User: What chemical problem does this site on peptide methionine sulfoxide reductase MsrB pose for a small helical binder?

Reply: The site is made largely of loops that mix oily and aromatic side chains with acids, bases and exposed backbone. A binder has to cover the greasy parts without leaving polar groups stranded away from water. Every structure and outcome here is computed by a predictive model, not measured in the lab.

User: The target is: MTDIKTTTGSGTVQKSESEWRKELTPMQYAVLREKATERPFTGEYDHSFDPGTYVCAGCGQPLFESDDKFDSGCGWPAFSAPAAESSIAEERDVSHGMVRTEVLCAKCDGHLGHVFPDGPGPTGLRYCINSAALKLEPK

The starting binder is: MSRYEEAVRIYRSFSPEEKAEFRRIQREAVRSGELDRLLAATDMSLEDVFDLLRPRLIKRFLARRRAAAQ

Computed backbone of the complex, before any changes:
């Protein structure tokens, strides 16, 4: 069993990669565990504004609320804030020669996407999140 | 100003019908392989490559809108 907490101190849900592969679809696994980015305009929630809570597709952690979702025109779901600051973790990402801020589920360390300081609302933030990392629980 | 901020300013000026048509143009650029050809030519992330493509797609949409108004 691989329930021992990682050295980063993030996440309370720990599973082997074999366990994740059994529980997740190939796209969910690629995004949440392998940090893939889904192709723009292909995700289930790219242009959906139904009311509800977006939970982590891996562990069920509430991550974002529909009230914070906005039409960014960018090709991925966009949110102005997380459901709670404790719901996500942020890490510096220097891959591809660029500096970005990676957003992770705080409970299972699943990769969600990135956050940018160019949002339109009072937070000034745009959380650009893969649909495959999310599941909408309707209100 | 980021490339996203520049593009989103123009996007916000579109009517709902224009946003829907622009979305179709963007989806076609992804489906046709136009995005993939640009991605293969750089070391950039998928997000960054699409941000470079988006101004080109805005110009394409505006040209089509102009032609349809003729």
């Amino acid at each position: 069993m691989t329930d021992i907490k990682t050295t980063t101190g993030s996440g309370t849900v720990q599973k082997s990669e074999s366990e994740w592969r059994k529980e997740l679809t190939p796209m969910q696994y690629a995004v949440l565990r392998e940090k893939a980015t889904e192709r723009p305009f292909t995700g289930e929630y790219d242009h959906s504004f139904d009311p509800g809570t977006y939970v982590c597709a891996g562990c069920g952690q509430p991550l974002f609320e529909s009230d914070d979702k906005f039409d960014s025109g960018c090709g991925w779901p966009a949110f102005s804030a997380p459901a709670a600051e404790s719901s996500i973790a942020e890490e510096r990402d220097v891959s591809h020669g660029m500096v970005r801020t990676e957003v992770l589920c705080a409970k299972c360390d699943g990769h969600l996407g990135h956050v940018f300081p160019d949002g339109p609302g009072p937070t000034g933030l745009r959380y650009c999140i893969n649909s495959a990392a999310l599941k909408l629980e309707p209100k | 100003m980021s490339r996203y901020e520049e593009a989103v300013r123009i996007y916000r000026s579109f009517s709902p019908e224009e946003k829907a048509e622009f979305r179709r143009i963007q989806r076609e650029a992804v489906r046709s392989g136009e995005l993939d050809r640009l991605l293969a030519a750089t070391d950039m992330s998928l997000e960054d490559v699409f941000d470079l493509l988006r101004p080109r797609l805005i110009k394409r949409f505006l040209a089509r809108r102009r032609a349809a108004a003729q």

I'm thinking about E to L at position 5 and V to P at position 30 of the binder. E5 rests against target D118, and V30 makes a backbone hydrogen bond to target R39. Worth it?

Reply: Probably not; predicted binding falls sharply, and the start remains the running best. The model cannot place this design with confidence. Proline may disrupt helix 2, though the leucine could also contribute.

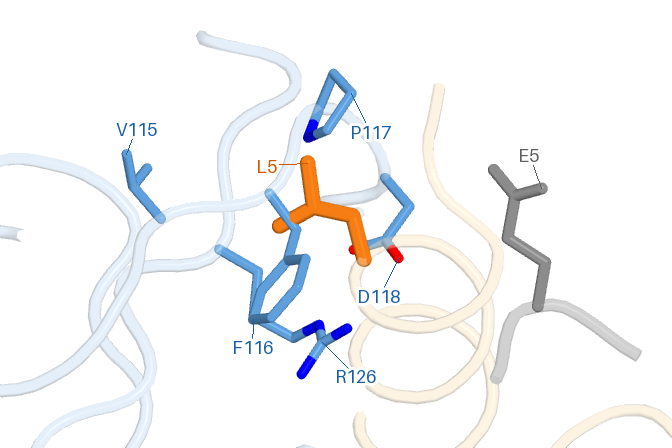
E to L at position 5, overlaid on the earlier pose near target D118 and R126, with the old side chain gray, the new one orange and target residues blue. Here and below, any dashes link polar atoms that lie close in one sampled model; the text counts only contacts that most of the models share.

User: L46 touches target T37, P40 and W76, and F50 touches target P40 and F41. Statement: L to V at position 46 with F to M at position 50 would impair recognition. True?

Reply: Not true; predicted recognition improves, making this the running best. V46 keeps the same partners, while M50 adds target W76. Flexible methionine may fit this hydrophobic patch better than a rigid ring.

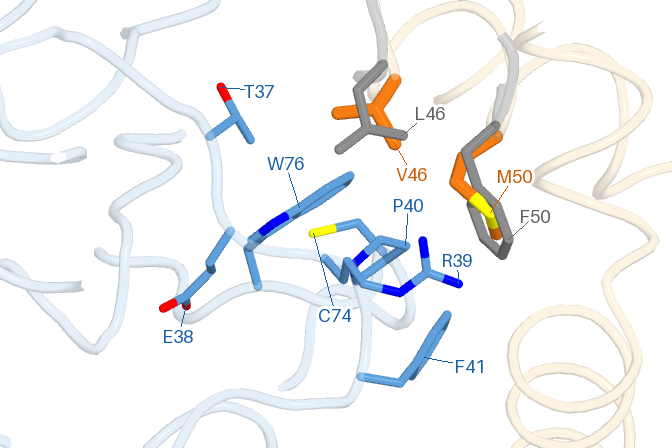
L to V at position 46 and F to M at position 50, beside target P40, F41 and W76.

User: Tell me whether E to S at position 5, V to T at position 30 and V to A at position 46 affect binding. The old residues meet target D118, R39 and the W76 patch, respectively.

Reply: They seem to: predicted binding weakens. S5 hydrogen-bonds to target D118 and T30 adds target F41, but A46 only grazes its neighbours. Alanine may be too small to fill the patch.

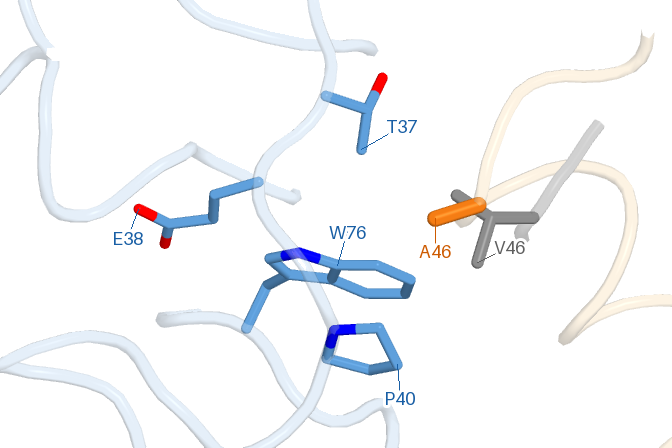
V to A at position 46, near target T37, P40 and W76.

User: Are A to E at position 20 and S to P at position 45 bad news? A20 has no lasting contact, and S45 lies against target H96.

Reply: No, the prediction is good news, and this becomes the running best. E20 brushes target H47, while P45 covers target H96, M98 and R100. Proline may add contact while stiffening the loop before helix 4.

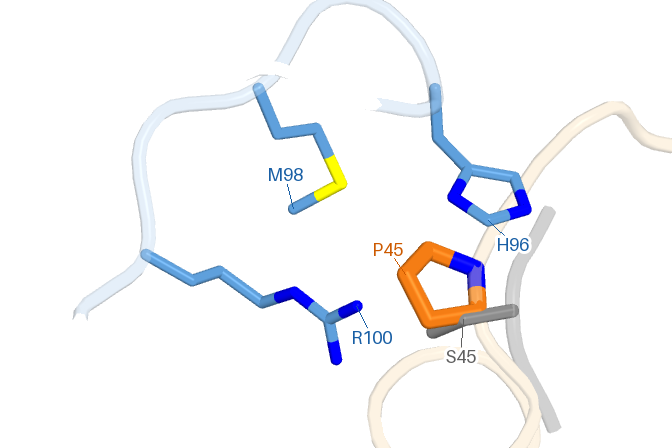
S to P at position 45, with target H96, M98 and R100.

User: Y11 hydrogen-bonds to target D71 and touches G73; V46 sits on target T37, P40 and W76. Are Y to H at position 11 and V to M at position 46 worth it?

Reply: Not for binding; little change is expected, so neither is kept. H11 touches target D71 without the hydrogen bond, and M46 trades target T37 for R39. The edits could be harmless or could offset each other.

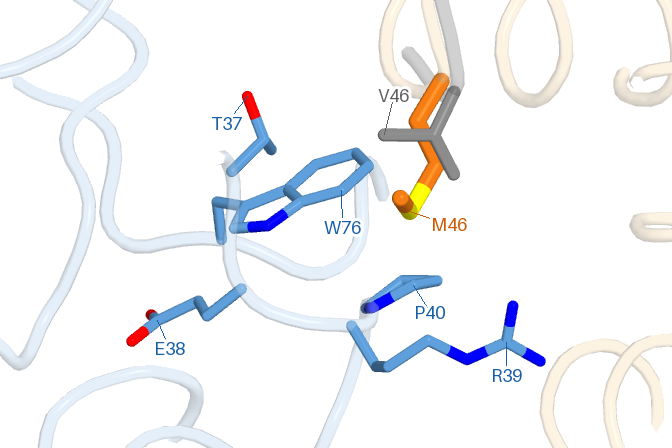
V to M at position 46, beside target R39, P40 and W76.

User: V30 bonds to target R39, P45 covers target H96, M98 and R100, and M50 meets target P40, F41 and W76. Would V to E at position 30, P to I at position 45 and M to Y at position 50 impair recognition?

Reply: Yes, severely, in the prediction. E30 loses the backbone bond, I45 retains only target R100, and Y50 leaves target P40 and W76, hydrogen-bonding to the G73 backbone. The lost hydrophobic packing probably outweighs that new bond.

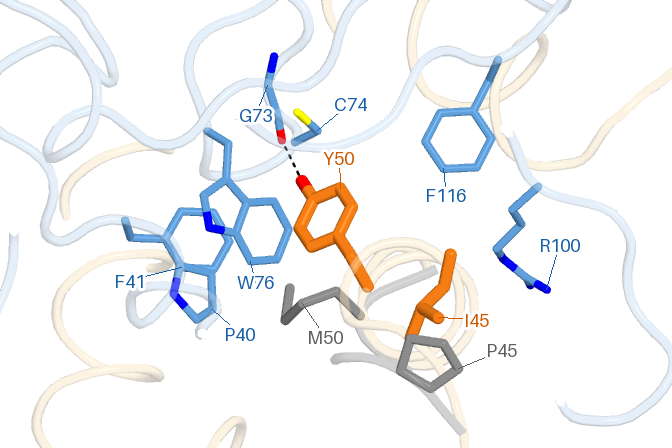
M to Y at position 50 and P to I at position 45, with target F41, G73, W76 and R100.

User: Tell me whether V to P at position 46 and R to L at position 54 affect binding. V46 occupies the W76 patch, and R54 hydrogen-bonds to the target's backbone at G73 and C74.

Reply: They seem to: predicted binding weakens greatly, and the binder shifts. P46 touches only target T37, and L54 hardly reaches the target. Leucine cannot replace arginine's hydrogen bonds, so helix 4 may lose two anchors.

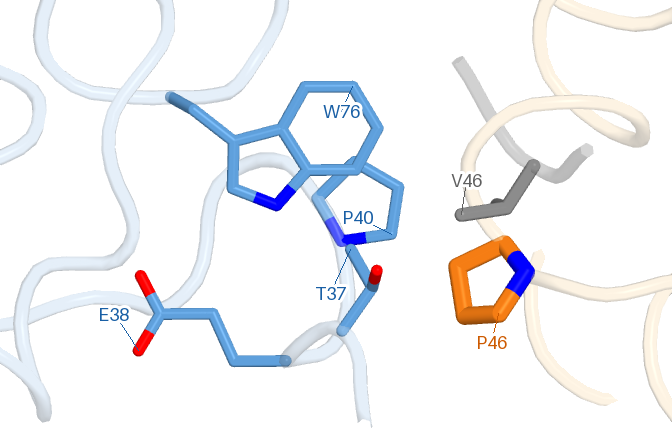
V to P at position 46, near target T37, P40 and W76.

User: R27 bonds to target F41's backbone, V30 to target R39, and E47 to target T37, with a salt bridge to R100. Are R to Y at position 27, V to M at position 30 and E to Q at position 47 bad news?

Reply: Yes, very bad news for predicted binding. Y27 and M30 rest on target F41 without the old bonds. Q47 hydrogen-bonds to target H114 but cannot form a salt bridge, a plausible part of the loss.

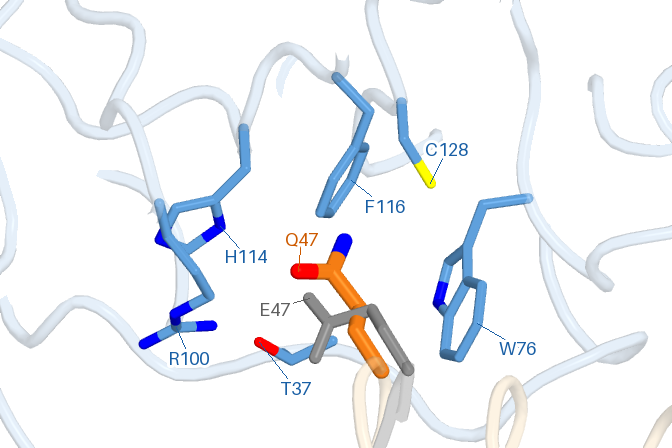
E to Q at position 47, among target T37, W76, R100 and H114.

User: What about E to Q at position 5, next to target D118, and Y to F at position 11, where tyrosine hydrogen-bonds to target D71? Worth it?

Reply: Probably not; binding is predicted to fall. Both keep their neighbours, but F11 lacks the hydrogen bond. The histidine design lost it too without a drop, so that bond alone doesn't explain the result.

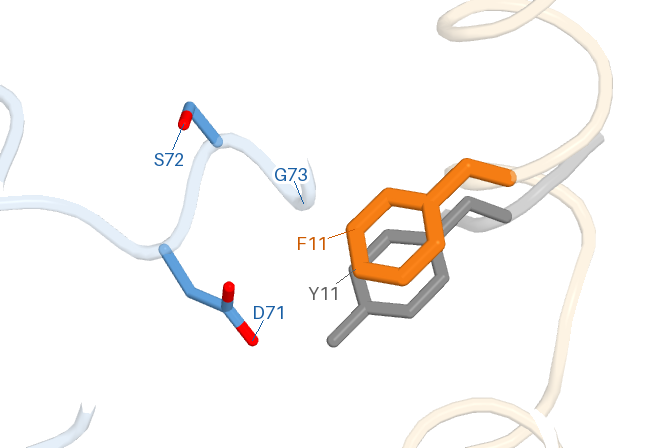
Y to F at position 11, beside target D71, S72 and G73.

User: Y11 meets target D71 and G73, while R27 touches target F41 and bonds to its backbone. Statement: Y to L at position 11 with R to A at position 27 would impair recognition. True?

Reply: True, predicted recognition is impaired. L11 has no lasting contact, and A27 touches target F41 without a bond. Position 11 may prefer a polar ring against this polar loop.

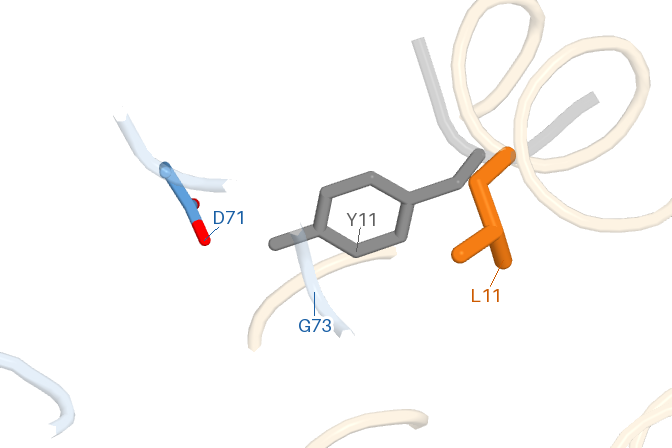
Y to L at position 11, near target D71 and G73.

User: Tell me whether E to Q at position 5, R to I at position 27 and V to M at position 46 affect binding. The old residues contact target D118, F41 and the W76 patch, respectively.

Reply: They seem to: predicted binding improves, and all three enter the running best. Q5 stays by target D118, I27 lies on F41 without the backbone bond, and M46 spans target R39, P40 and W76. Better hydrophobic coverage may be responsible, though no edit is isolated.

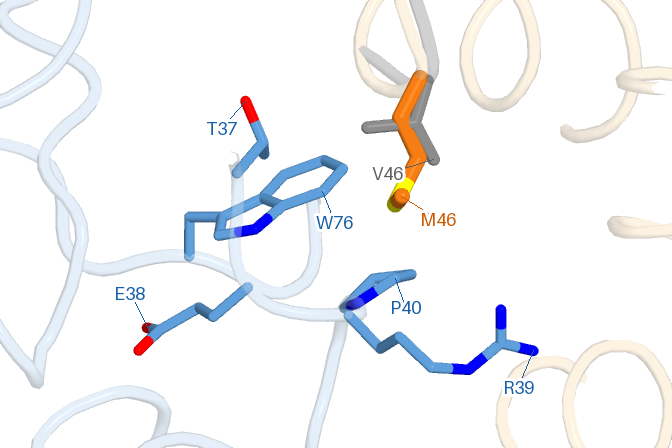
V to M at position 46, against target R39, P40 and W76.

User: Y11 bonds to target D71, F22 has no lasting contact, and Q26 touches target F41 and bonds to the G73 backbone. Are Y to H at position 11, F to Y at position 22 and Q to A at position 26 bad news?

Reply: No, predicted binding improves, giving a new running best. H11 meets target S72, Y22 reaches G73, and A26 keeps F41. Binder Y4 gains hydrogen bonds to target D118 and R126, so helix 1 may settle more favourably.

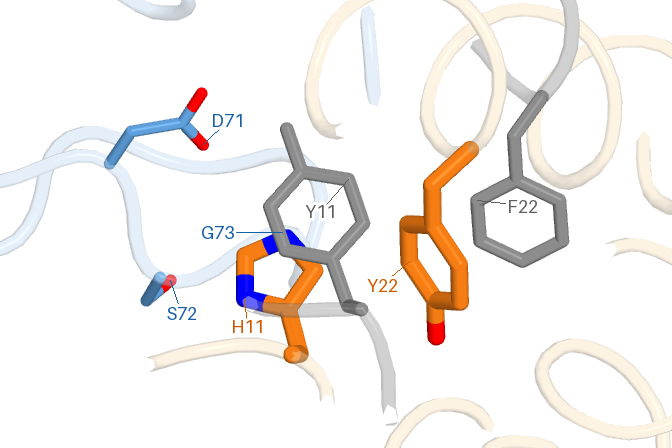
Y to H at position 11 and F to Y at position 22, by target D71, S72 and G73.

User: Y4 bonds to target D118 and R126; D51 pairs with R126 but sits near the like-charged D118. Are Y to E at position 4 and D to T at position 51 worth it?

Reply: Probably not; a large drop is predicted. E4 forms a salt bridge with target R126 but leaves D118, and T51 loses steady contact. Tyrosine's hydroxyl can both donate and accept hydrogen bonds, which may suit this acid–base pair better.

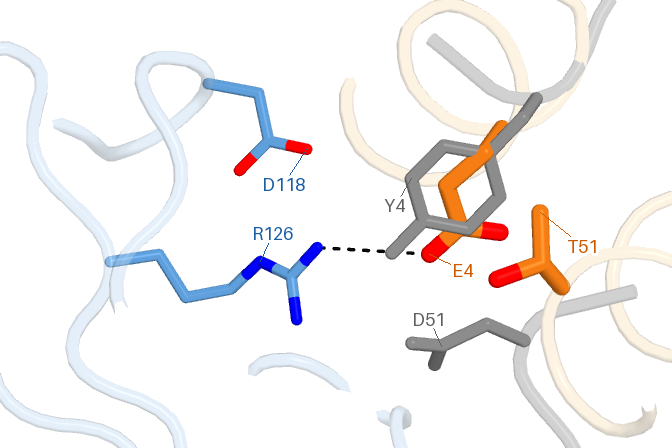
Y to E at position 4 and D to T at position 51, near target D118 and R126, with the old binder overlaid on the new pose.

User: V8 grazes target D118, and I25 has no lasting contact. Would V to A at position 8 and I to F at position 25 impair recognition?

Reply: Yes, predicted recognition suffers. A8 sits against target D118, while F25 still finds no partner. Binder Y4 loses its hydrogen bonds, suggesting an indirect effect on helix 1.

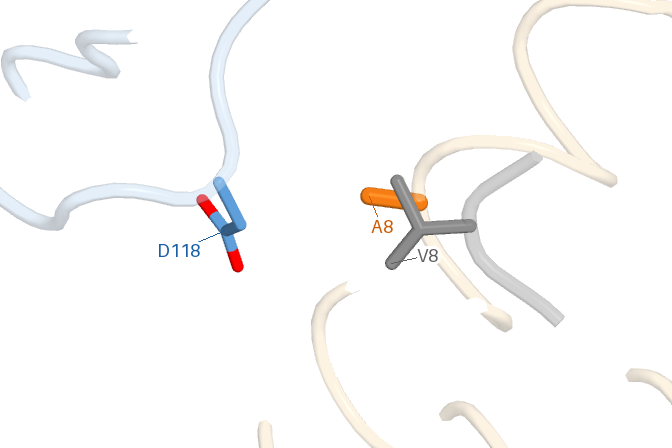
V to A at position 8, beside target D118.

User: Tell me whether A to E at position 26 and E to K at position 47 affect binding. A26 touches target F41; E47 touches target W76 and bonds to T37 and R100.

Reply: They seem to: predicted binding weakens sharply. E26 stays on target F41, and K47 touches target T37, W76 and C128 but loses both bonds. A positive charge near target R100 and an acid against F41 both look unfavourable.

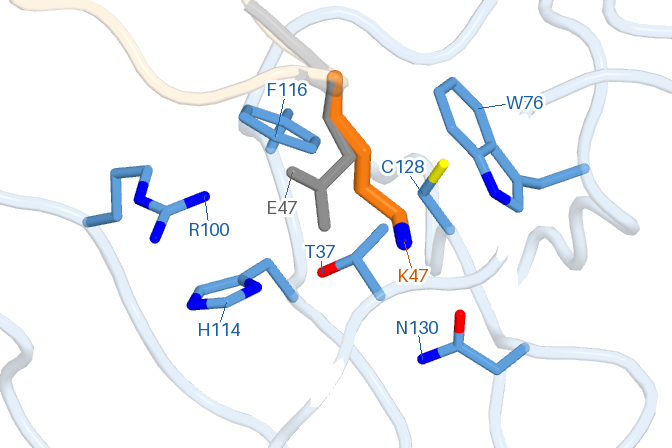
E to K at position 47, among target T37, W76, R100 and C128.

User: D48 touches target M98 and pairs with R100, and R54 bonds to target S72's backbone. Are D to S at position 48 and R to N at position 54 bad news?

Reply: Yes, the predicted loss is large. S48 keeps only target M98, and N54 merely touches target C74. These neutral replacements probably lack the charge and reach for the old bonds.

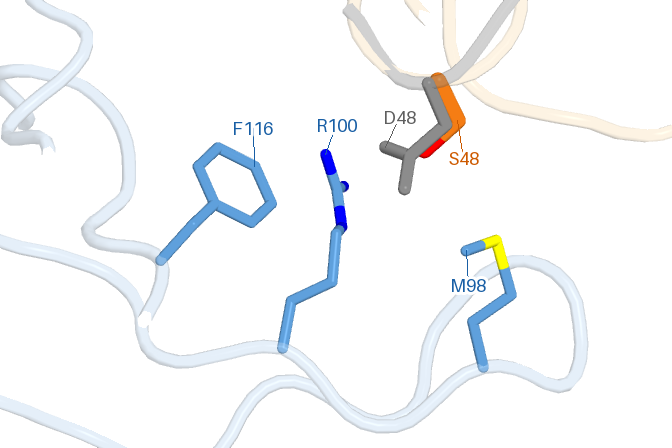
D to S at position 48, near target M98 and R100.

User: Are K to Q at position 19 and D to G at position 48 worth it? K19 lies against target D71, and D48 meets target M98 and R100.

Reply: Probably not; predicted binding falls steeply. Q19 only skims target D71, and G48 loses steady contact. Both edits remove a complementary charge, and glycine may also loosen helix 4.

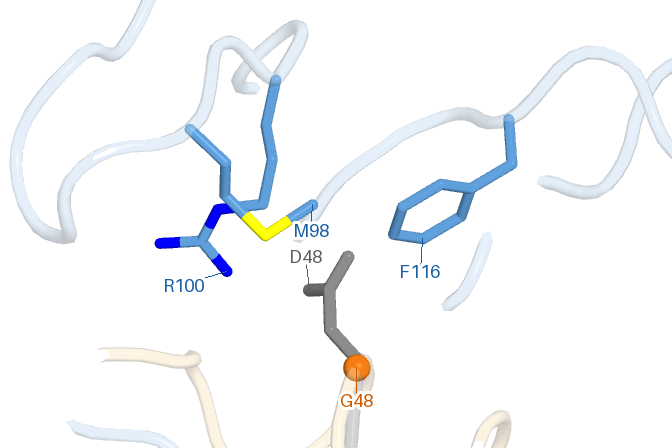
D to G at position 48, near target M98 and R100.

User: Which design is best overall, and what does this target want?

Reply: The best is the one that gained H11, Y22 and A26, with a confidently modelled interface and far better predicted binding than the start: MSRYQEAVRIHRSFSPEEKEEYRRIAIEAVRSGELDRLLAATDMPMEDVMDLLRPRLIKRFLARRRAAAQ

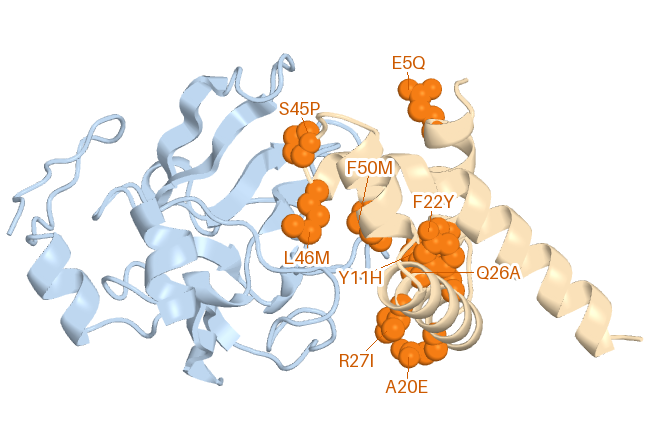
The final complex, with the target pale blue, the binder pale orange and side chains that differ from the start as orange spheres.

The predictions favour a hydrophobic centre: binder M46 and M50 on target P40 and W76, with A26, I27 and V30 around target F41, and P45 against target H96 and M98. Around it they favour matched polar groups: acids at 47 and 48 for target R100, Y4 and D51 at the target's D118–R126 pair, a polar ring at 11, and R54 reaching the backbone around target S72.

Edits came in groups, so individual credit is uncertain. Still, the predictions argue against removing those acids, shortening R54, putting alanine or proline at 46, replacing V30, or placing tyrosine at 50.